The binder covers a patch of strands on a DUF3224 domain-containing protein from Sphaerotilaceae, along with a short helix and neighboring loops. This surface mixes nonpolar side chains, charged groups and exposed backbone.

Target sequence: MSQAPHAGTAAPQRCSGAFKVSIQAPQMMPSPDGGPPQARRSLEKQYEGGLQGRSLGEMLAAGHPQQGEAAYVALESFQGTLQGRAGGFALAHLGLMHAGRQDLRIALVPGSGTGALQGITGELTLRIEGGVHHYELVYTLPAAVDATPH

Starting binder, a 93-residue minibinder: MRFLYDSARTLYRAARNGEEVTEEDIARFDSQLQFLYNMAALPEETLNALDYYFFRGVEGLARGDRERAVFYFRRLERLARAVWRESEREARR

In silico complex, binder last:
Amino acid sequence: MSQAPHAGTAAPQRCSGAFKVSIQAPQMMPSPDGGPPQARRSLEKQYEGGLQGRSLGEMLAAGHPQQGEAAYVALESFQGTLQGRAGGFALAHLGLMHAGRQDLRIALVPGSGTGALQGITGELTLRIEGGVHHYELVYTLPAAVDATPH
Amino acid sequence: MRFLYDSARTLYRAARNGEEVTEEDIARFDSQLQFLYNMAALPEETLNALDYYFFRGVEGLARGDRERAVFYFRRLERLARAVWRESEREARR
């Protein structure tokens, strides 16, 4: 007896575009004596291109950014369309800067997909050029999943 | 902000002296600027001006127009220096 084709992860897909971002003024946070400064900022993005929609999020930053030694983390919640598929997801950022080198990773939060995006995984990259915030999303959706509209 | 000034100065001096502006030095400044954008570590207009001068300088290099590269990298270096001096003044408060 032959098995039905294995329902599994489809090949990775890519999309790109740009976003506009609005970031609130920093709220400086207390630090313990001798600890690095910390700040919190709310953010909103309007995505265009392969992603179309809006995200809301929070950024936390610590360290000495004026000395090029710092980190930030962020979570943002997106709602809209991904290449025509309606739904949402969350993104998690970890950005580090050490010795003049940035190390930035932005990942889809596992299990955060909603609507037609349920099961989505992947990573997003950023590039600011000419004052424009560009992104590329590399993502995978489950193959052959019988998604029930919610 | 001395790290940003040092990086900008490296680009400017290499271009002015007729030396190779290396891909590594370009990537270093780019990485620093991307991080400062991502953290919103400077006023947006300052970040945009830094980015503008940097981009135009690199564009000059890509076109083989070293005078354009020198023109914009000089302005980049001057702006980065001003940012650094302001950060030093605030630290003395």

All structures and binding effects here are computed and would need experiments to confirm them. Each mutant is built on and compared with the template, the best design so far. Substitutions are always in the binder.

In the binder's second helix, S31 hydrogen-bonds to the backbone of target Q102, and M39 rests against target P65, A70 and Y72. With S31L + M39Y, would the modelled complex be more or less stable?

Prediction: Less stable. Y39 spreads onto target M59, A61 and A71 and bonds to the A62 backbone, but L31 only grazes Q102. Losing serine's hydrogen bond may outweigh the added surface, though either substitution could be responsible.

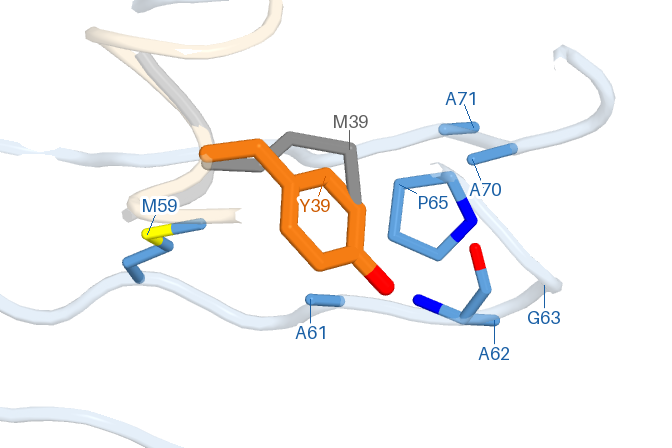
M39→Y near target M59, A61 and P65, with the old side chain gray, the new one orange and target residues blue. Only one of the repeated predictions is pictured each time, with dashes for its possible hydrogen bonds; the text goes by what most predictions agree on, which may be fewer bonds.

Binder M1, in the terminal loop, lies against target Q66 and shares a backbone hydrogen bond with it. Is M1→I predicted to improve on the template?

Prediction: No, roughly equal. I1 gives up Q66 and just brushes target Q67, suggesting that this terminal contact contributes little.

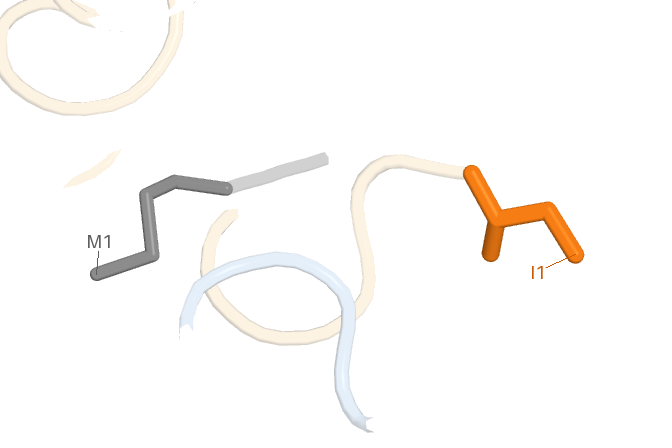
M1→I, with the old binder laid onto the new pose and no target residue close enough to draw.

Binder F35, in the second helix, sits against target A70, L96, M97 and Q102. Would F35→I strengthen the computed grip?

Prediction: No, it weakens it. I35 gains target G95 but loses A70, and binder S31 loses its hydrogen bond. A short, branched side chain probably fills this site less well than a flat ring.

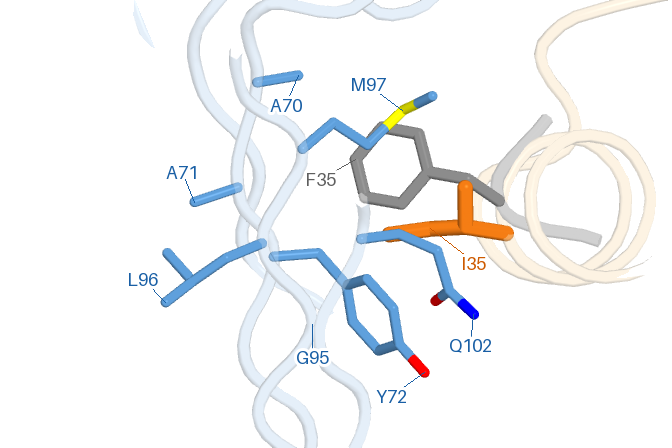
F35→I among target A70, L96, M97 and Q102.

Binder S31 offers its hydroxyl to the backbone of target Q102. Is predicted binding better after S31→D, or not?

Prediction: Better, yes. D31 keeps that hydrogen bond and adds a salt bridge to target R101, while binder R28 gains a bond to the target's A99 backbone. Pairing opposite charges likely explains the gain. This mutant becomes the template.

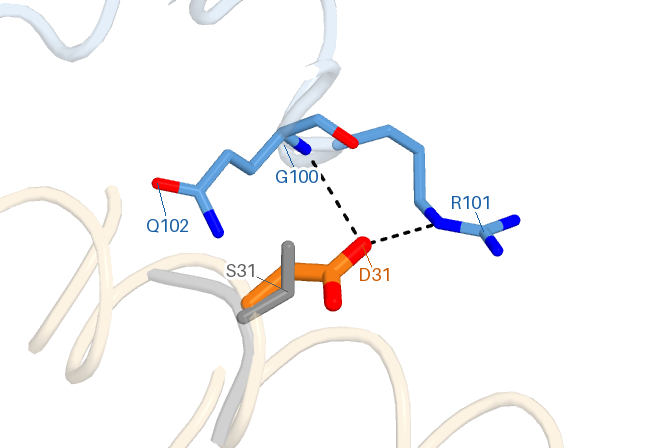
S31→D beside target R101 and Q102.

F3, in the binder's first helix, touches target Q66, Q67 and G68. Binder F35 covers the patch around target M97, and binder N38 meets target Y72 and bonds to Q102. Is F3→E + F35→R + N38→L expected to improve, impair or maintain binding?

Prediction: Likely impairs, and severely. No reliable bound arrangement emerges. Replacing two aromatic rings with charges plausibly undermines the nonpolar contact, but the individual effects cannot be separated.

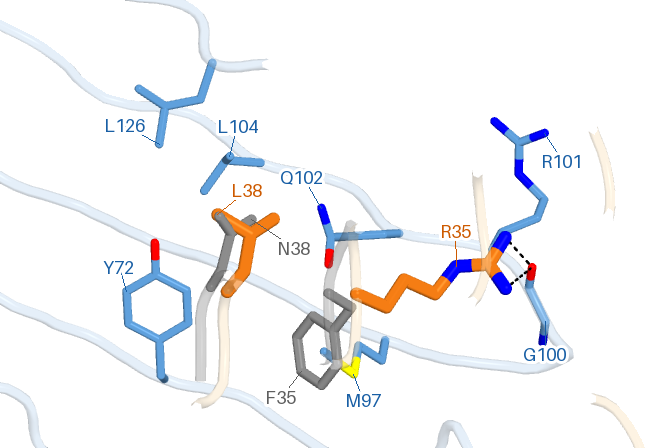
F35→R and N38→L near target Y72, M97 and Q102.

Binder A41, in the loop after the second helix, only skims target Q66. Would A41→L make the modelled complex more or less stable?

Prediction: About equally stable. L41 reaches target P65 as binder M39 lets go of it, so one contact may simply replace another. The template keeps alanine.

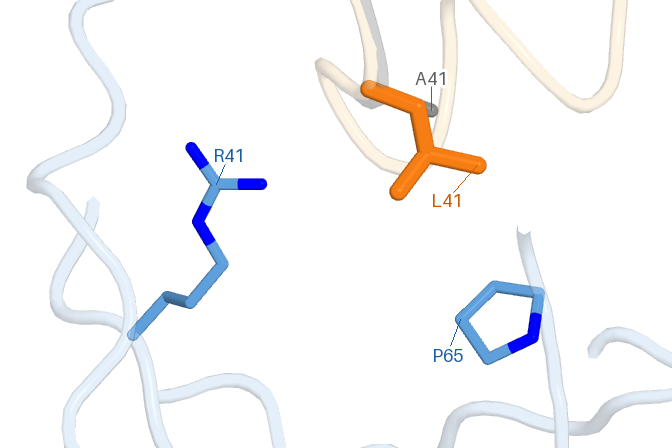
A41→L near target R41 and P65.

Binder F55, in the third helix, makes faint contact with target E129. Does F55→R come out ahead of the template in the calculation?

Prediction: No, roughly equal. R55 forms a salt bridge with E129 but also approaches the positive target R127. Attraction and repulsion may offset each other, and the substitution is set aside.

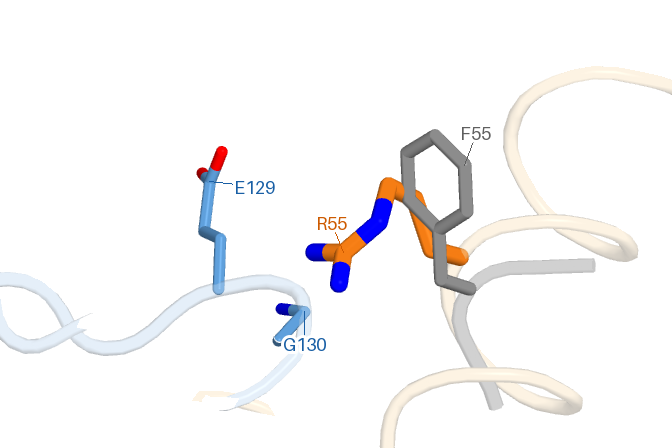
F55→R beside target E129 and G130.

Binder F35 lies on target A70, L96, M97 and Q102. Binder M39 touches target P65 and Y72, with a backbone hydrogen bond to target R41. Would F35→E + M39→L tighten the predicted hold?

Prediction: No, it weakens it greatly. The binder has no dependable placement. Burying a carboxylate where the ring sat is a likely cost, although L39 may contribute.

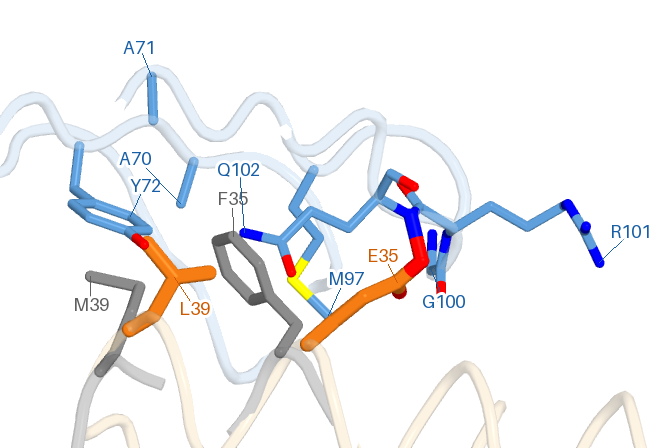
F35→E and M39→L near target A70, Y72 and M97.

Binder Q34 bonds to the backbone of target I128, next to binder F35 on the M97 patch. In the loop, binder A40 touches target I23 and makes a backbone bond to target R41. Is computed binding better after Q34→N + F35→L + A40→I?

Prediction: No, it is much worse. The shorter N34 loses its hydrogen bond, L35 leaves A70 and L96 for target L104, and I40 touches I23 and R41 without the backbone bond. Binder D31 also loses its salt bridge. The damage may well be shared.

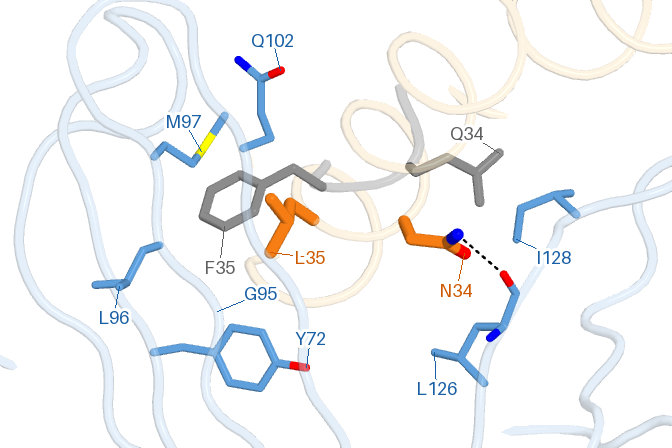
Q34→N and F35→L near target M97, Q102 and I128.

Binder D31 pairs with target R101 and bonds to the Q102 backbone. Should we expect D31→N to improve, impair or maintain binding?

Prediction: Likely impairs, by a wide margin. Asparagine is nearly the same shape but neutral, and it loses both interactions, keeping only slight contact with Q102. This points to the negative charge as aspartate's main asset.

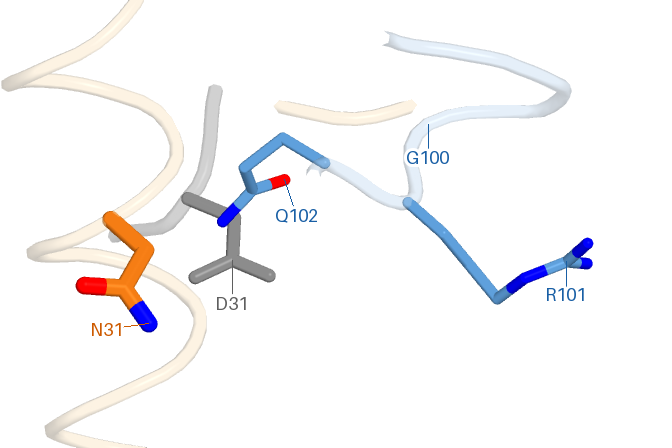
D31→N beside target R101 and Q102.

Binder F35 covers target L96 and M97, while binder N38, a helical turn away, meets target Y72 and Q102. Would F35→M + N38→G leave the modelled complex more or less stable?

Prediction: Far less stable. The model cannot settle on a trustworthy complex. Methionine lacks the rigid ring, and glycine removes a side chain and tends to loosen helices, so both could hurt.

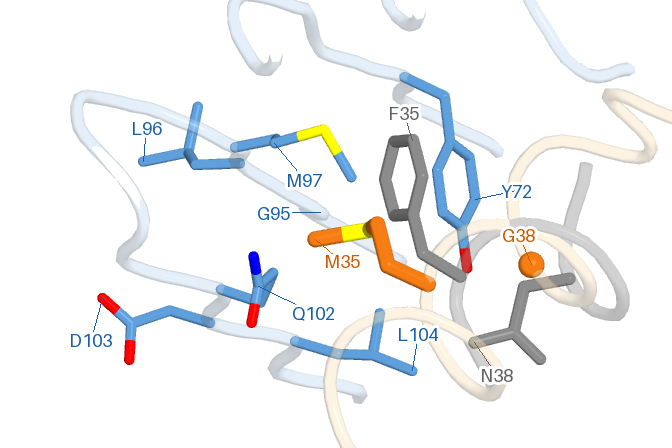
F35→M and N38→G near target Y72, M97 and Q102.

Binder N38 leans on target Y72 and hydrogen-bonds to Q102. Is N38→L alone a predicted improvement?

Prediction: No, roughly equal. L38 keeps Y72 and trades the hydrogen bond for nonpolar contact with target L104. The template stays, but this tolerance suggests that the earlier F3→E + F35→R + N38→L mutant suffered mainly from its new charges.

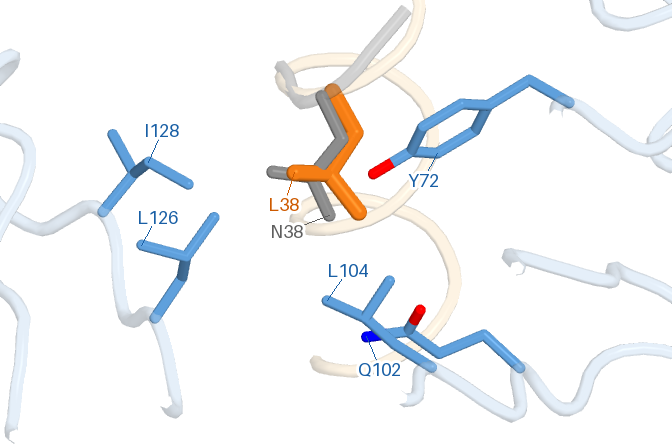
N38→L among target Y72, Q102 and L104.

Binder F35 contacts target A70, L96, M97 and Q102, and binder A41 lies just within reach of target Q66. Would F35→Y + A41→L strengthen the modelled grip?

Prediction: Yes, it strengthens binding. Y35 keeps M97, meets target P65 and G68, and hydrogen-bonds to the P65 backbone. L41 also touches P65, and binder N38 now bonds to target Y72. Since A41→L alone changed little, tyrosine's ring and hydroxyl probably drive the gain, perhaps with leucine's help. Both enter the template.

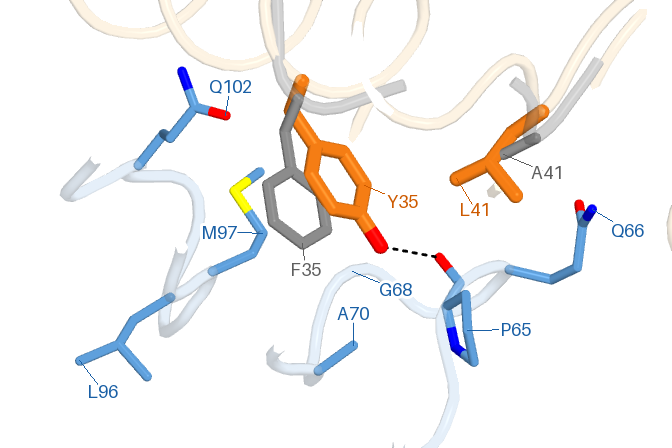
F35→Y and A41→L near target P65, G68 and M97.

Binder M39 now lies against target M59 and Y72, its backbone bonded to target R41. Is predicted binding better after M39→E, or not?

Prediction: No, it is far worse. E39 keeps Y72 and the backbone bond but loses M59, and binder Y35 loses its bond to target P65. A charge with no salt-bridge partner may be costly here, at least without support elsewhere.

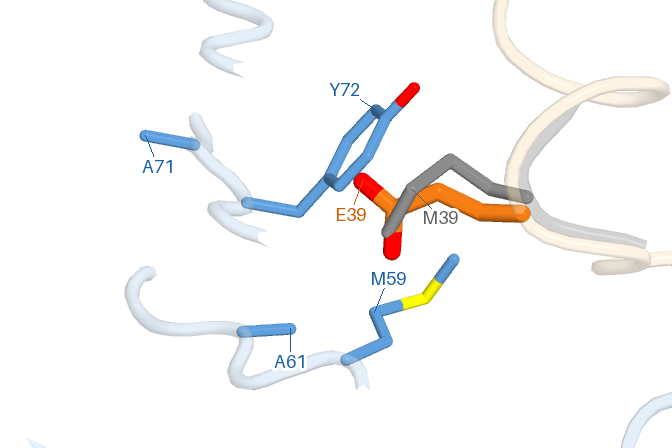
M39→E near target M59, A61 and Y72.

Binder A27, in the second helix, grazes target R101. Binder M39 touches target M59 and Y72, and Y52, in the binder's third helix, has no lasting target contact. Would you estimate that A27→S + M39→E + Y52→F improves, impairs or maintains binding?

Prediction: Likely maintains. S27 hydrogen-bonds to R101 through side chain and backbone, and binder E24 adds a backbone bond to it. E39 again loses M59, while F52 stays off the target. The bonds to R101 may compensate for glutamate, and the template is unchanged.

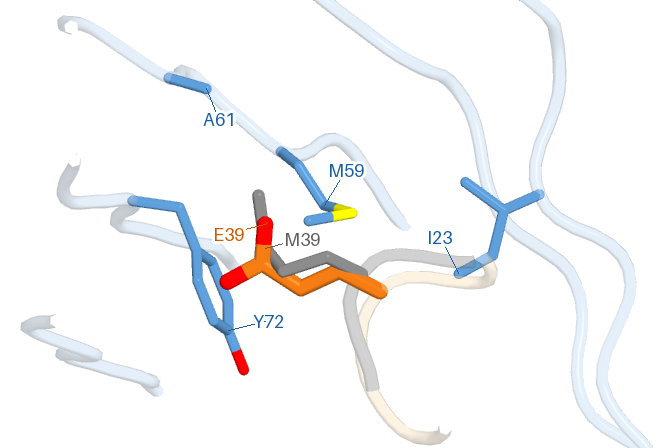
M39→E near target I23, M59 and Y72.

Binder A27 again starts at the fringe of target R101, and binder M39 on target M59 and Y72, while binder F55 has no consistent partner. With A27→S + M39→E + F55→R, is the computed complex more or less stable?

Prediction: More stable. S27 bonds to R101, E39 retains Y72 and its backbone bond, and R55 pairs with target E129 despite nearby R127. Comparison with the previous mutant suggests that R55 helps here, although it was neutral on an earlier template and restoring Y52 could also matter. All three substitutions are carried forward, without evidence that E39 itself helps.

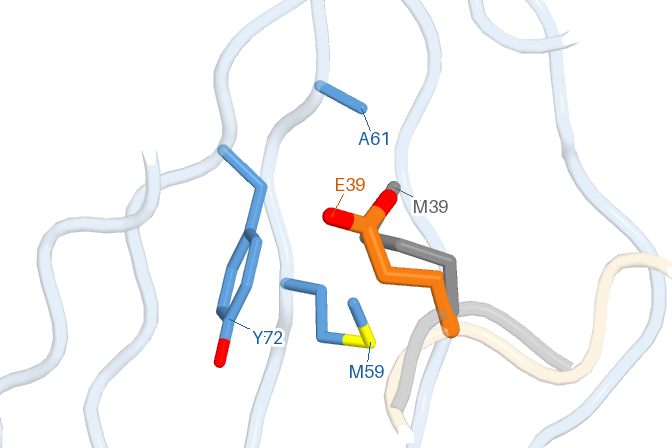
M39→E near target M59, A61 and Y72.

Binder R28, in the second helix, bonds to the backbone of target A99 and lies against R101 despite their like charges. Binder L41 touches target P65. Is R28→D + L41→F predicted to improve on the template?

Prediction: No, a large step backward. D28 gains a salt bridge to R101 but loses the A99 bond, and binder E24 loses its bond to R101. F41 reaches target P65 and Q66, while binder M1 loses its Q66 backbone bond. The new charge pair apparently cannot repay these disruptions, whichever substitution causes them.

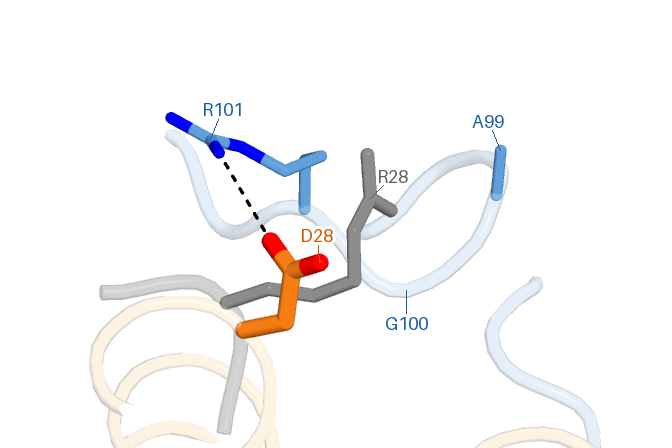
R28→D beside target A99, G100 and R101.

Binder R28 spans target A99 and R101, and binder R55 pairs with target E129. Would R28→Q + R55→P strengthen the predicted grip?

Prediction: No, it weakens it sharply. Q28 touches R101 but loses the A99 bond, and P55 has no lasting target contact. Binder Q32, Y35 and Y37 lose their bonds to the backbone of target G100, P65 and G131, though Y35 finds A71 instead. Proline may distort the third helix, but losing R28 could matter too.

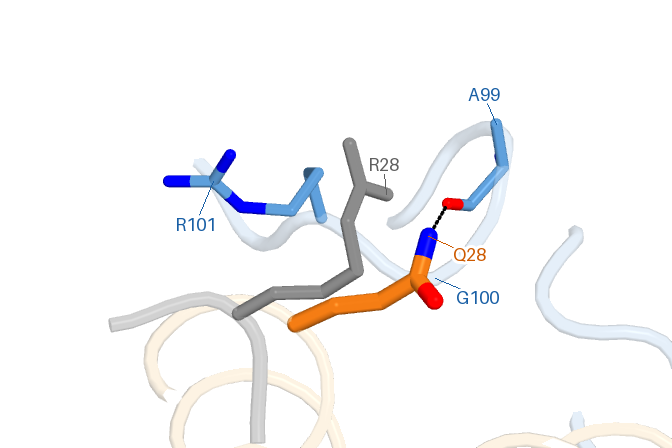
R28→Q beside target A99, G100 and R101.

The best design carries A27→S + S31→D + F35→Y + M39→E + A41→L + F55→R. It is predicted to bind far better than the start, with a confidently modelled interface.

Final binder: MRFLYDSARTLYRAARNGEEVTEEDISRFDDQLQYLYNEALLPEETLNALDYYFRRGVEGLARGDRERAVFYFRRLERLARAVWRESEREARR

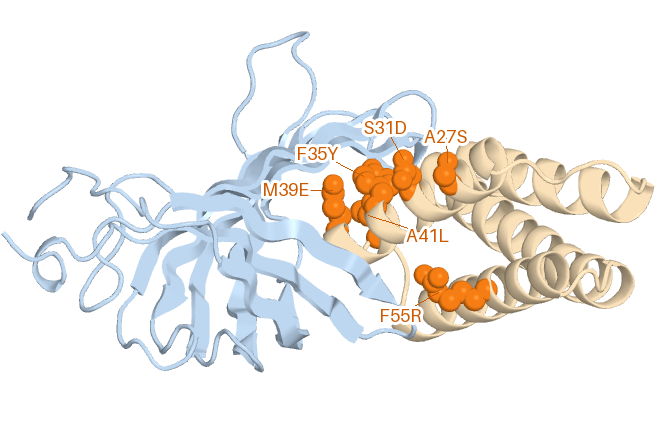
The whole final complex, with the target pale blue, the binder pale orange and side chains that differ from the start as orange spheres.

The predictions favor a binder whose second helix carries the interface through positions 31 and 35. Position 31 wants aspartate, pairing with target R101 and bonding to the Q102 backbone. Position 35 wants an aromatic ring against target M97, preferably tyrosine, whose hydroxyl can reach the P65 backbone. Every non-aromatic replacement there scored worse, though only isoleucine was tried alone.

Around these anchors, the models favor polar side chains that meet the target's backbone: binder R28 at A99, Q32 at G100, Q34 at I128 and Y37 at G131. Binder S27, bonded to target R101, and binder R55, paired with target E129, appear useful in combination. Binder position 1 tolerates isoleucine, and positions 38 and 41 tolerate leucine.

The predictions argue against neutralizing D31, placing a charge at 35, or introducing glutamate at 39 by itself. They also suggest caution about replacing R28 or putting glycine or proline into the contacting helices. A new salt bridge seems most useful when the surrounding hydrogen bonds survive.